Designing a minibinder against ApaG

A site built mostly from beta strands poses an awkward chemical problem. Charged, polar and nonpolar side chains lie close together, and a binder must cover the nonpolar ones while compensating each polar group for the water it loses. The target here, protein ApaG from Shewanella sp., presents such a surface.

Target sequence: MSALDDSIRVEVKTEYIEQQSSPEDQKYLFSYTITIINLGEQAAKLETRHWIITDANGKISEVQGAGVVGETPTIPPNTAYQYTSGTVLDTPLGIMYGTYGMVSESGEHFKATIKPFRLALPGLLH

Starting minibinder, 66 residues: MTLEEFIESMDDERKEAFREHFFGFESWEDMKNSKKGRAFLQELLEPEYRPKYLSLEDALRALGLQ

Predicted structure:
């Protein structure tokens, strides 16, 4: 783990999208809003993403791809980049985690870690 | 902008990035033609959810971390 790994802080907010979900069809739509905060001294470009998604049945899905929401943003020091994306689960509860592949302004490749977060219907976790 | 205008504005690279980004859709055509995919794309058109840069101060305020 390079020192650059600690320079990027990732924050997540999630939302269950009730009107677009179909519990009777076992389809639960969630959005997640990601805020990627660059606390380091160099600009960093987000090049790739890697997600692991686990539902309540133990089904594991893996997503890898270039960029986020069609972009490969360069995030300057003391700046954040925020975007919203989503996923559909077969269950009303799931867990996501992963990494972003980043490259610093000096050309060094590193990963920003997204700590596990829950996707859940309101009230399910109370 | 309307959802149709948003959909029509995408190039092939961006379409595939969105499909790959949204687990649960087998193709862009499936995503843009399904009720769930279209609802999700429509939500992304809301100013709150559009990709944007924030200063550190604004990011912390938006997250309640001041």
């Amino acid at each position: 783990m390079s020192a650059l790994d600690d320079s990027i802080r990732v924050e997540v907010k999630t939302e269950y999208i009730e009107q677009q979900s179909s519990p009777e069809d076992q389809k639960y739509l969630f959005s997640y809003t990601i805020t990627i905060i660059n606390l380091g001294e160099q600009a960093a470009k987000l090049e790739t993403r890697h997600w692991i998604i686990t539902d309540a049945n133990g089904k594991i899905s893996e997503v890898q791809g270039a960029g986020v929401v069609g972009e490969t943003p360069t995030i300057p020091p003391n700046t954040a980049y925020q975007y919203t994306s989503g996923t559909v689960l077969d269950t009303p509860l799931g867990i996501m985690y992963g990494t972003y592949g980043m490259v610093s302004e000096s050309g060094e490749h590193f990963k920003a870690t997204i700590k596990p977060f829950r996707l859940a219907l309101p009230g399910l976790l109370h | 902008m309307t959802l149709e205008e948003f959909i029509e504005s995408m190039d092939d690279e961006r379409k595939e990035a969105f499909r790959e980004h949204f687990f649960g859709f087998e193709s862009w055509e499936d995503m843009k033609n399904s009720k769930k995919g279209r609802a999700f794309l429509q939500e992304l058109l809301e100013p709150e959810y559009r990709p944007k840069y924030l200063s550190l101060e604004d990011a912390l305020r938006a997250l309640g971390l001041q």

All structures and binding effects described here are computed, and none is measured. Each step mutates the binder and compares the result with the reference, the best design so far.

Step 1 makes L56Q and A62D in the binder's fifth helix. The starting design cannot be placed reliably on the target, so the old residues have no assignable contacts. Predicted affinity is slightly lower, and the reference stands. The variant's placement is also uncertain, leaving no structural explanation.

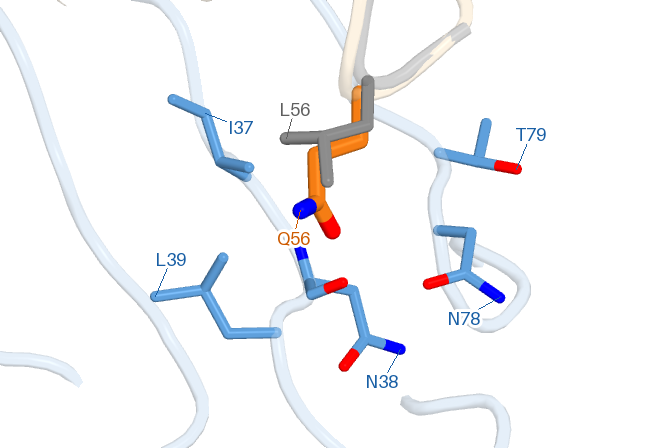
L56Q near target Ile37, Leu39 and Asn78, with the old side chain gray, the new one orange and target residues blue. Here and below, any dashes link polar atoms that lie close in one sampled model; the text goes by what most predictions agree on, which may be fewer bonds.

Step 2 introduces H21D in the second helix and K52R in the binder's strand, again with no known contacts beforehand. The predicted effect is strongly positive, and this design becomes the reference. Binder Asp21 forms a salt bridge with target Arg49, a hydrogen bond to Ser85 and a backbone hydrogen bond to Thr87. Binder Arg52 lies against target Gln82 and hydrogen-bonds to it through both backbone and side chain. Two separate anchors plausibly fix the binder's orientation, though their contributions cannot be separated.

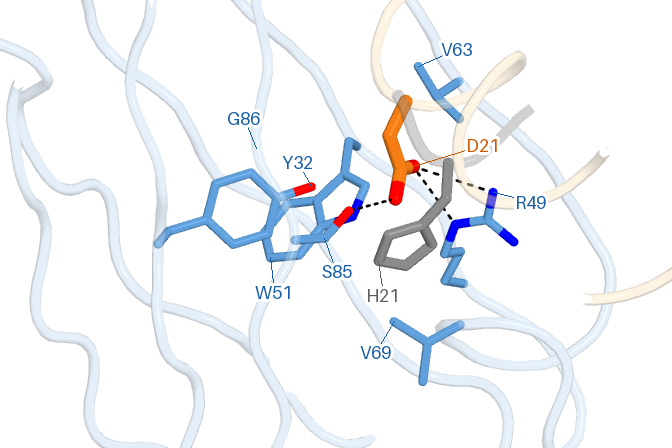
H21D among target Arg49, Trp51, Ser85 and Gly86.

Step 3 combines E43K in the fourth helix with Y49N in a loop. Binder Glu43 hydrogen-bonds to target Ser31 and sits near the similarly charged Glu15, while binder Tyr49 hydrogen-bonds to that glutamate and touches target Thr84. Predicted affinity is slightly higher, and both mutations are kept. The lysine forms a salt bridge with target Glu15 and touches Ile17, and the asparagine hydrogen-bonds to Thr84. Turning repulsion into attraction probably contributes.

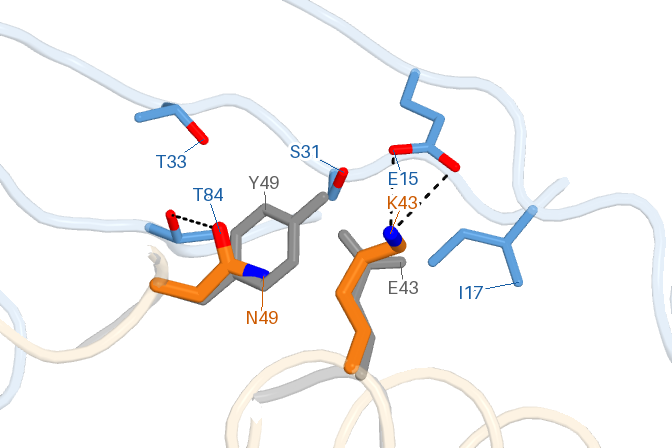
E43K and Y49N with target Glu15, Ile17, Ser31 and Thr84.

Step 4 tries L44I in the fourth helix and Y53P in the strand. Binder Leu44 rests on target Thr84. Binder Tyr53 hydrogen-bonds to the backbone of target Thr74 and lies against Thr74, Pro76, Thr79 and Tyr81. Predicted affinity is far lower, so the pair is discarded. The isoleucine only grazes target Thr84, the proline only grazes Ala80 and Tyr81, and the second helix's contacts shift. Lost packing may matter, but neither mutation can be blamed alone.

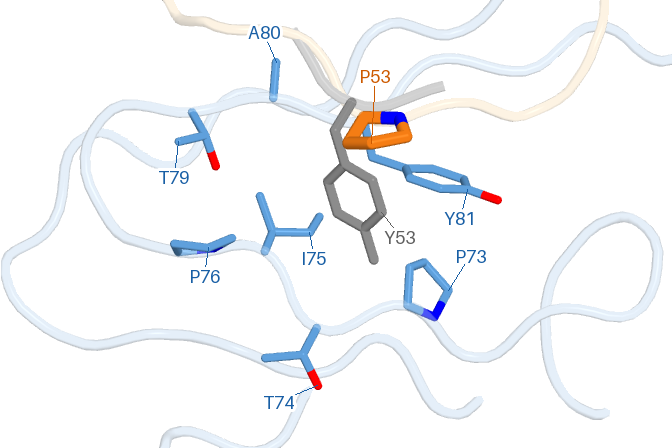
Y53P beside target Thr74, Pro76, Thr79 and Tyr81.

Step 5 pairs R14L in the second helix with E48Y in a loop. The arginine lies against target Val69, and the glutamate just reaches Gln82. The predicted effect is strongly negative, and the reference is retained. The leucine merely brushes target Gly70, the tyrosine finds no lasting partner, and binder Glu13, Ala17 and Phe18 lose packing contacts. The pair appears to unseat the second helix.

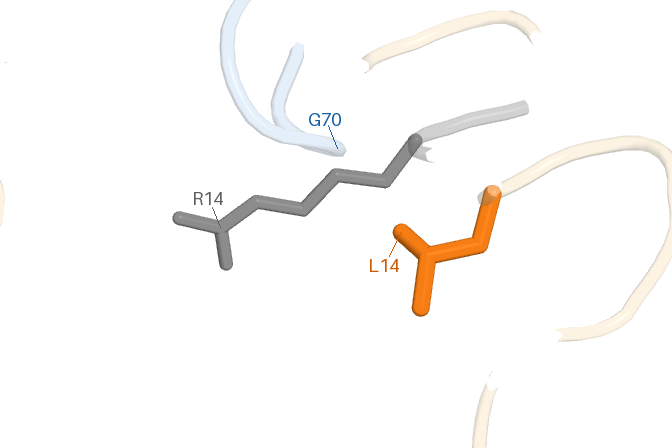
R14L near target Gly70, with the old binder laid onto the new pose.

Step 6 makes R50T and Y53M. Binder Arg50, in a loop, has marginal contact with target Gln82, and Tyr53 occupies the patch around target Thr74 and Tyr81. Predicted affinity is essentially unchanged, and neither mutation is kept. The threonine remains marginal, while the methionine meets target Ile75, Thr79 and Tyr81. This suggests that the tyrosine's hydrogen bond is dispensable.

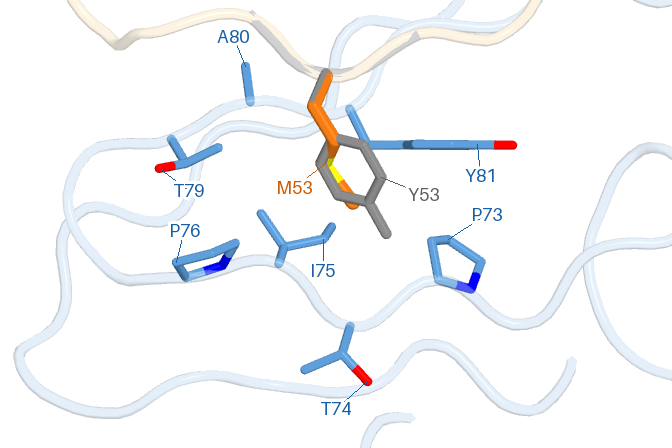
Y53M with target Thr74, Ile75, Thr79 and Tyr81.

Step 7 introduces D21K and, in the fourth helix, K36F. Binder Asp21 engages target Arg49, Ser85 and Thr87, while binder Lys36 pairs with target Asp25 and touches Lys27. The variant has far lower predicted affinity and is dropped. The phenylalanine spreads over target Gln20, Ser21, Lys27, Leu29 and Val88, and the new lysine reaches Val69, Ser85 and the Thr84 backbone. Both salt bridges are gone, and reversing the charge that faced target Arg49 is a likely cause.

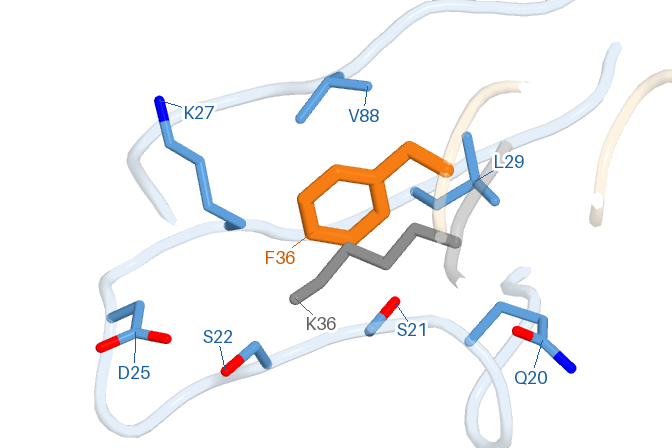
K36F near target Gln20, Asp25, Lys27 and Val88.

Step 8 combines A17Y in the second helix with the loop mutations F25Y and P51H. The alanine makes a backbone hydrogen bond to target Arg49 and touches Val69, the phenylalanine brushes Val88, and the proline rests on Val69 and Tyr81. The predicted effect is negative, so the reference stands. Binder Tyr17 hydrogen-bonds to target Ser85, binder His51 does so to target Glu71, and binder Tyr25 has no stable partner. Target Arg49 loses both that backbone bond and its salt bridge with binder Glu20, which may outweigh the gains.

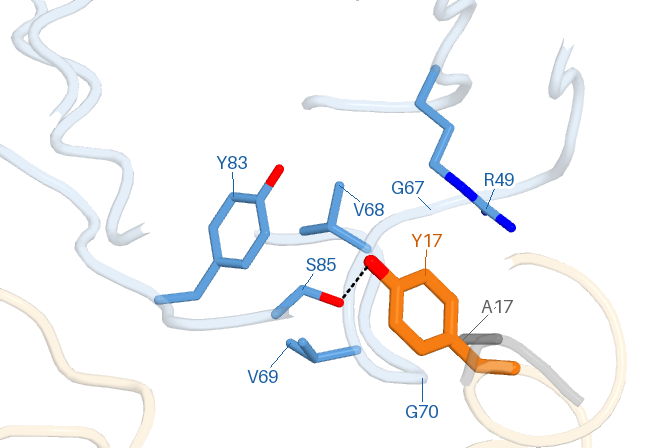
A17Y among target Arg49, Val68, Val69 and Ser85.

Step 9 tries Y53G together with L63R in the fifth helix. The tyrosine covers the patch around target Thr74, and the leucine contacts Glu11 and Thr35. Predicted affinity is much lower, and the pair is rejected. The glycine scarcely reaches the target, while the arginine pairs with target Glu11 but approaches the positive Arg9. A more flexible strand, charge repulsion or the accompanying shift in second-helix contacts could be responsible.

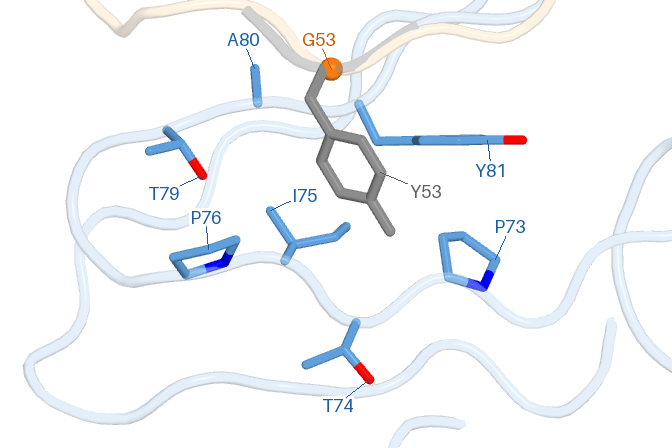
Y53G beside target Thr74, Pro76, Ala80 and Tyr81.

Step 10 makes E20Y and N49S. Binder Glu20, in the second helix, forms a salt bridge with target Arg49, and binder Asn49 hydrogen-bonds to target Thr84. A large negative effect is predicted, and the reference stays. The serine holds target Thr84 through a backbone-to-backbone bond, but the tyrosine only skims Arg49, Val63 and Gln64. The missing salt bridge is the likelier explanation.

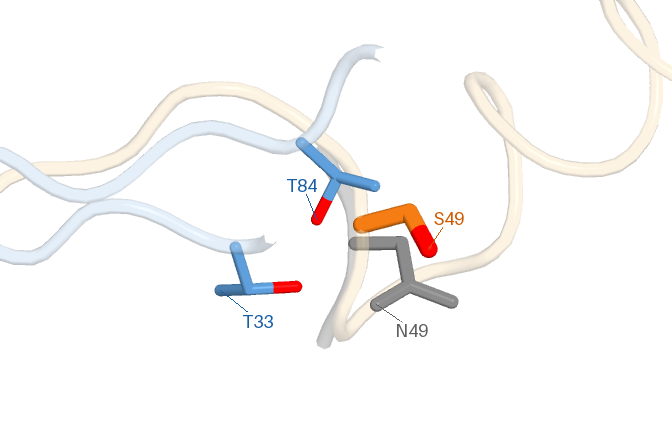
N49S with target Thr33 and Thr84.

Step 11 groups E13Q, N49S and L63K. The old residues touch target Gly70, Thr84 and the pair Glu11 and Thr35, respectively. The predicted effect is neutral, and nothing is carried forward. The glutamine brushes target Gly70, the serine stays against Thr84, and the lysine keeps Glu11. Since N49S is tolerated here, suspicion for step 10 falls more firmly on E20Y.

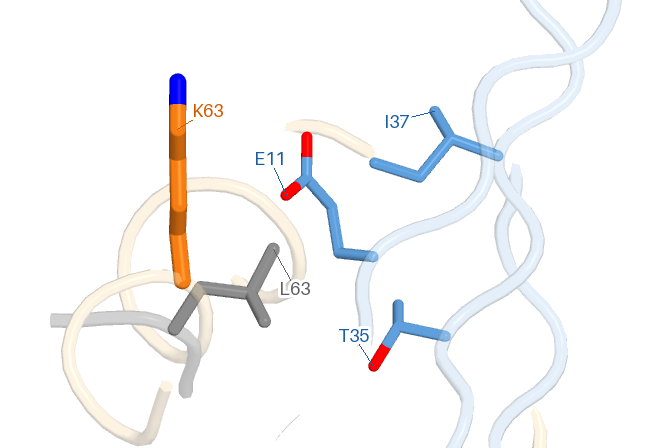
L63K near target Glu11, Thr35 and Ile37.

Step 12 pairs P51A with Y53P. Binder Pro51 rests on target Val69 and Tyr81, and the binder's tyrosine still covers the patch around target Thr74. Predicted affinity is slightly higher, making this the reference. The alanine contacts target Tyr81 and Tyr83, the new proline makes little contact, and binder Leu54 settles against target Ala80. Y53P also appears in the unfavorable step 4, so its companion mutation matters. Removing one proline may let the backbone accommodate another, though the contacts do not establish this.

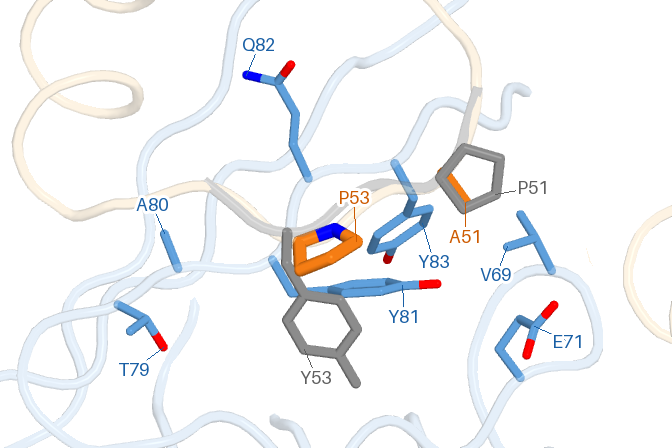
P51A and Y53P with target Val69, Ala80, Tyr81 and Tyr83.

Step 13 introduces F18Y, K36Y and A62S. The phenylalanine lies on target Val69 and Ser85, the lysine pairs with Asp25 and touches Lys27, and the alanine just reaches Gln82. The predicted effect is positive, and all three enter the reference. Binder Tyr18 keeps target Val69. Binder Tyr36 covers target Ser21, Ser22, Lys27 and Val88 and hydrogen-bonds to Ser22. Binder Ser62 hydrogen-bonds to target Gln82 and makes a backbone bond to Lys13. Together these gains probably repay the lost salt bridge.

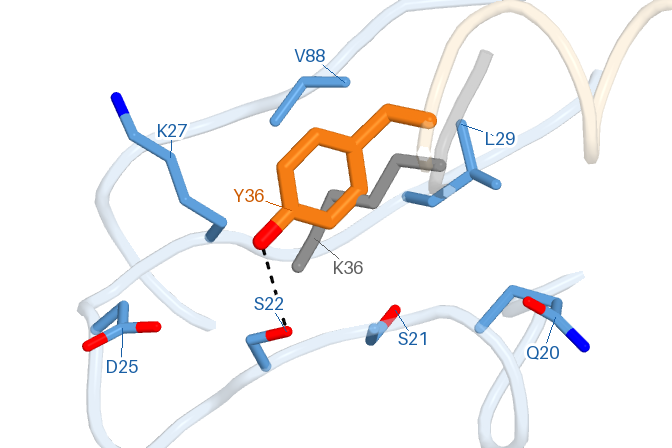
K36Y among target Ser21, Ser22, Asp25, Lys27 and Val88.

Step 14 tries R14Q and the loop mutation F23G. The arginine touches target Val69, and the phenylalanine lies across Ile53, Ser61 and Val63. Predicted affinity hardly moves, and the reference is retained. The glutamine makes only glancing contact, and the glycine none that persists. A new backbone bond between binder Phe22 and target Gly86 may offset the missing ring.

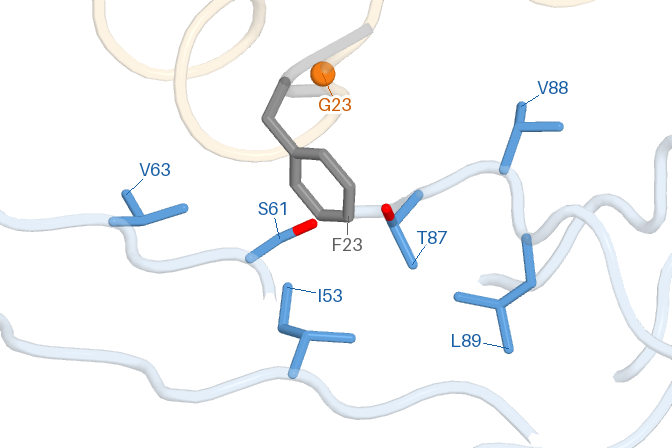
F23G near target Ile53, Ser61 and Val63.

Step 15 makes E4D in the first helix and D30E in the third, where neither old residue has lasting contact with the target. No appreciable change is predicted, and neither is adopted. The replacements also stay clear of the interface and preserve the charge, which probably explains the result.

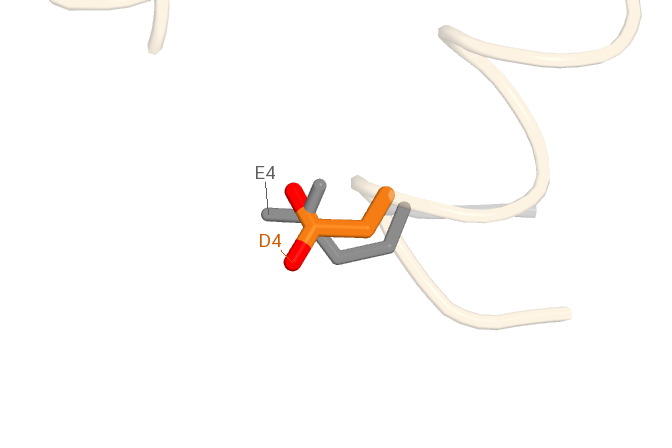
E4D, with no target residue close enough to be drawn.

Step 16 combines R14S with L54V in the strand. The arginine rests on target Val69, while the leucine pairs its backbone with Ala80 and touches Gln82. Predicted affinity is about the same, so the reference stands. The serine hydrogen-bonds to the backbone of target Val69, and the valine preserves the strand pairing, as might be expected of a backbone interaction. Gains elsewhere may be balanced by lost contacts with target Thr84.

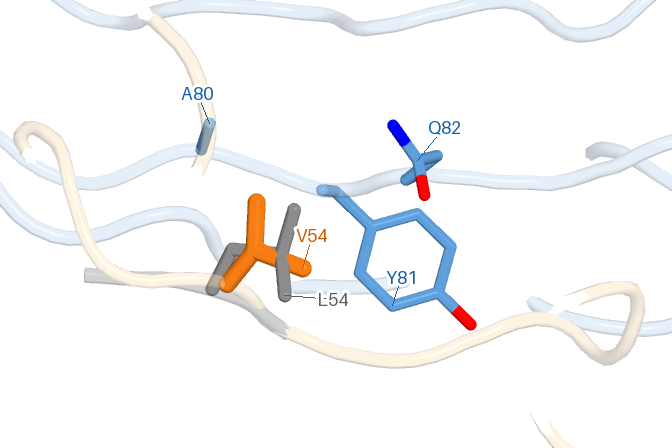
L54V beside target Ala80, Tyr81 and Gln82.

Step 17 introduces R14E, N49Q and L63Y. The arginine touches target Val69, the asparagine hydrogen-bonds to Thr84, and the leucine contacts Glu11 and Thr35. The predicted effect is negligible, and the mutations are set aside. The glutamate makes little contact, the glutamine still bonds to target Thr84, and the tyrosine hydrogen-bonds to Thr35 and the Glu11 backbone. Bonds to target Asn78 and Gln82 are lost elsewhere, perhaps cancelling the gain.

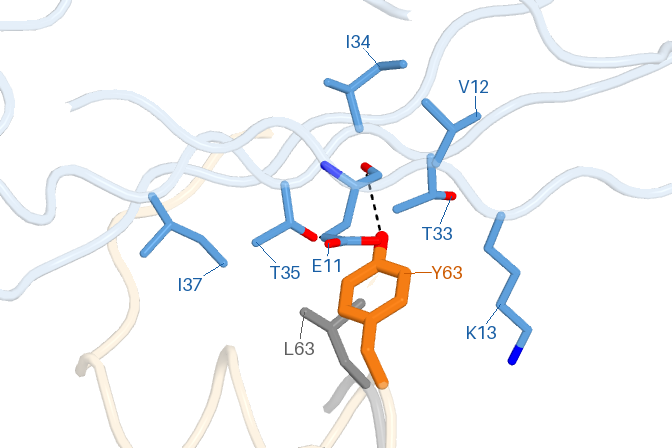
L63Y with target Glu11, Val12 and Thr35.

The best design is the reference from step 13, carrying F18Y, H21D, K36Y, E43K, Y49N, P51A, K52R, Y53P and A62S. Its interface is modelled with confidence, and its predicted affinity is far higher than that of the start.

Final sequence: MTLEEFIESMDDERKEAYREDFFGFESWEDMKNSKYGRAFLQKLLEPENRARPLSLEDALRSLGLQ

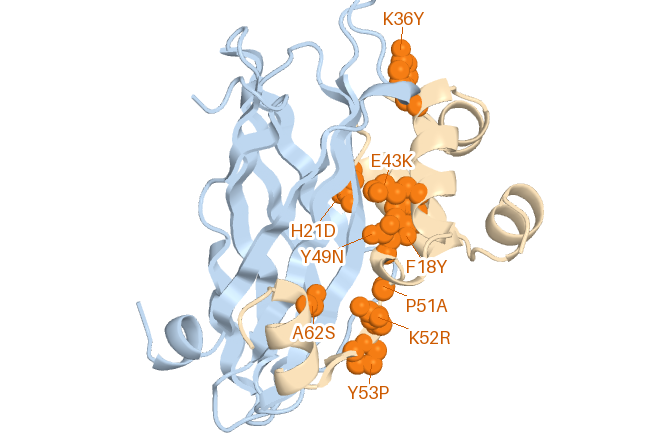
The final complex, with the target pale blue, the binder pale orange and side chains that differ from the start as orange spheres.

The predictions favor a binder that answers ApaG's charges, with acidic side chains at binder positions 20 and 21 facing target Arg49 and a lysine at 43 facing target Glu15. They also favor backbone pairing of binder positions 52, 54 and 56 with target Gln82, Ala80 and Asn78, with arginine at 52 adding a side-chain bond. Around these anchors, the preferred binder has a tyrosine at 36 against the target's Ser22 loop, polar residues at 49 and 62, and nonpolar side chains at 22, 40 and 44 along the target stretch from Thr84 to Val88.

Binder position 14 accepts several polar residues, 23 can lose its ring, and the tolerance of 53 depends on the accompanying mutations. Because every step changes several residues, individual assignments remain inferences. With that caution, the predictions favor avoiding a bulky ring at 17, the combinations R14L with E48Y, L44I with Y53P and Y53G with L63R, and above all the loss of either acid beside target Arg49.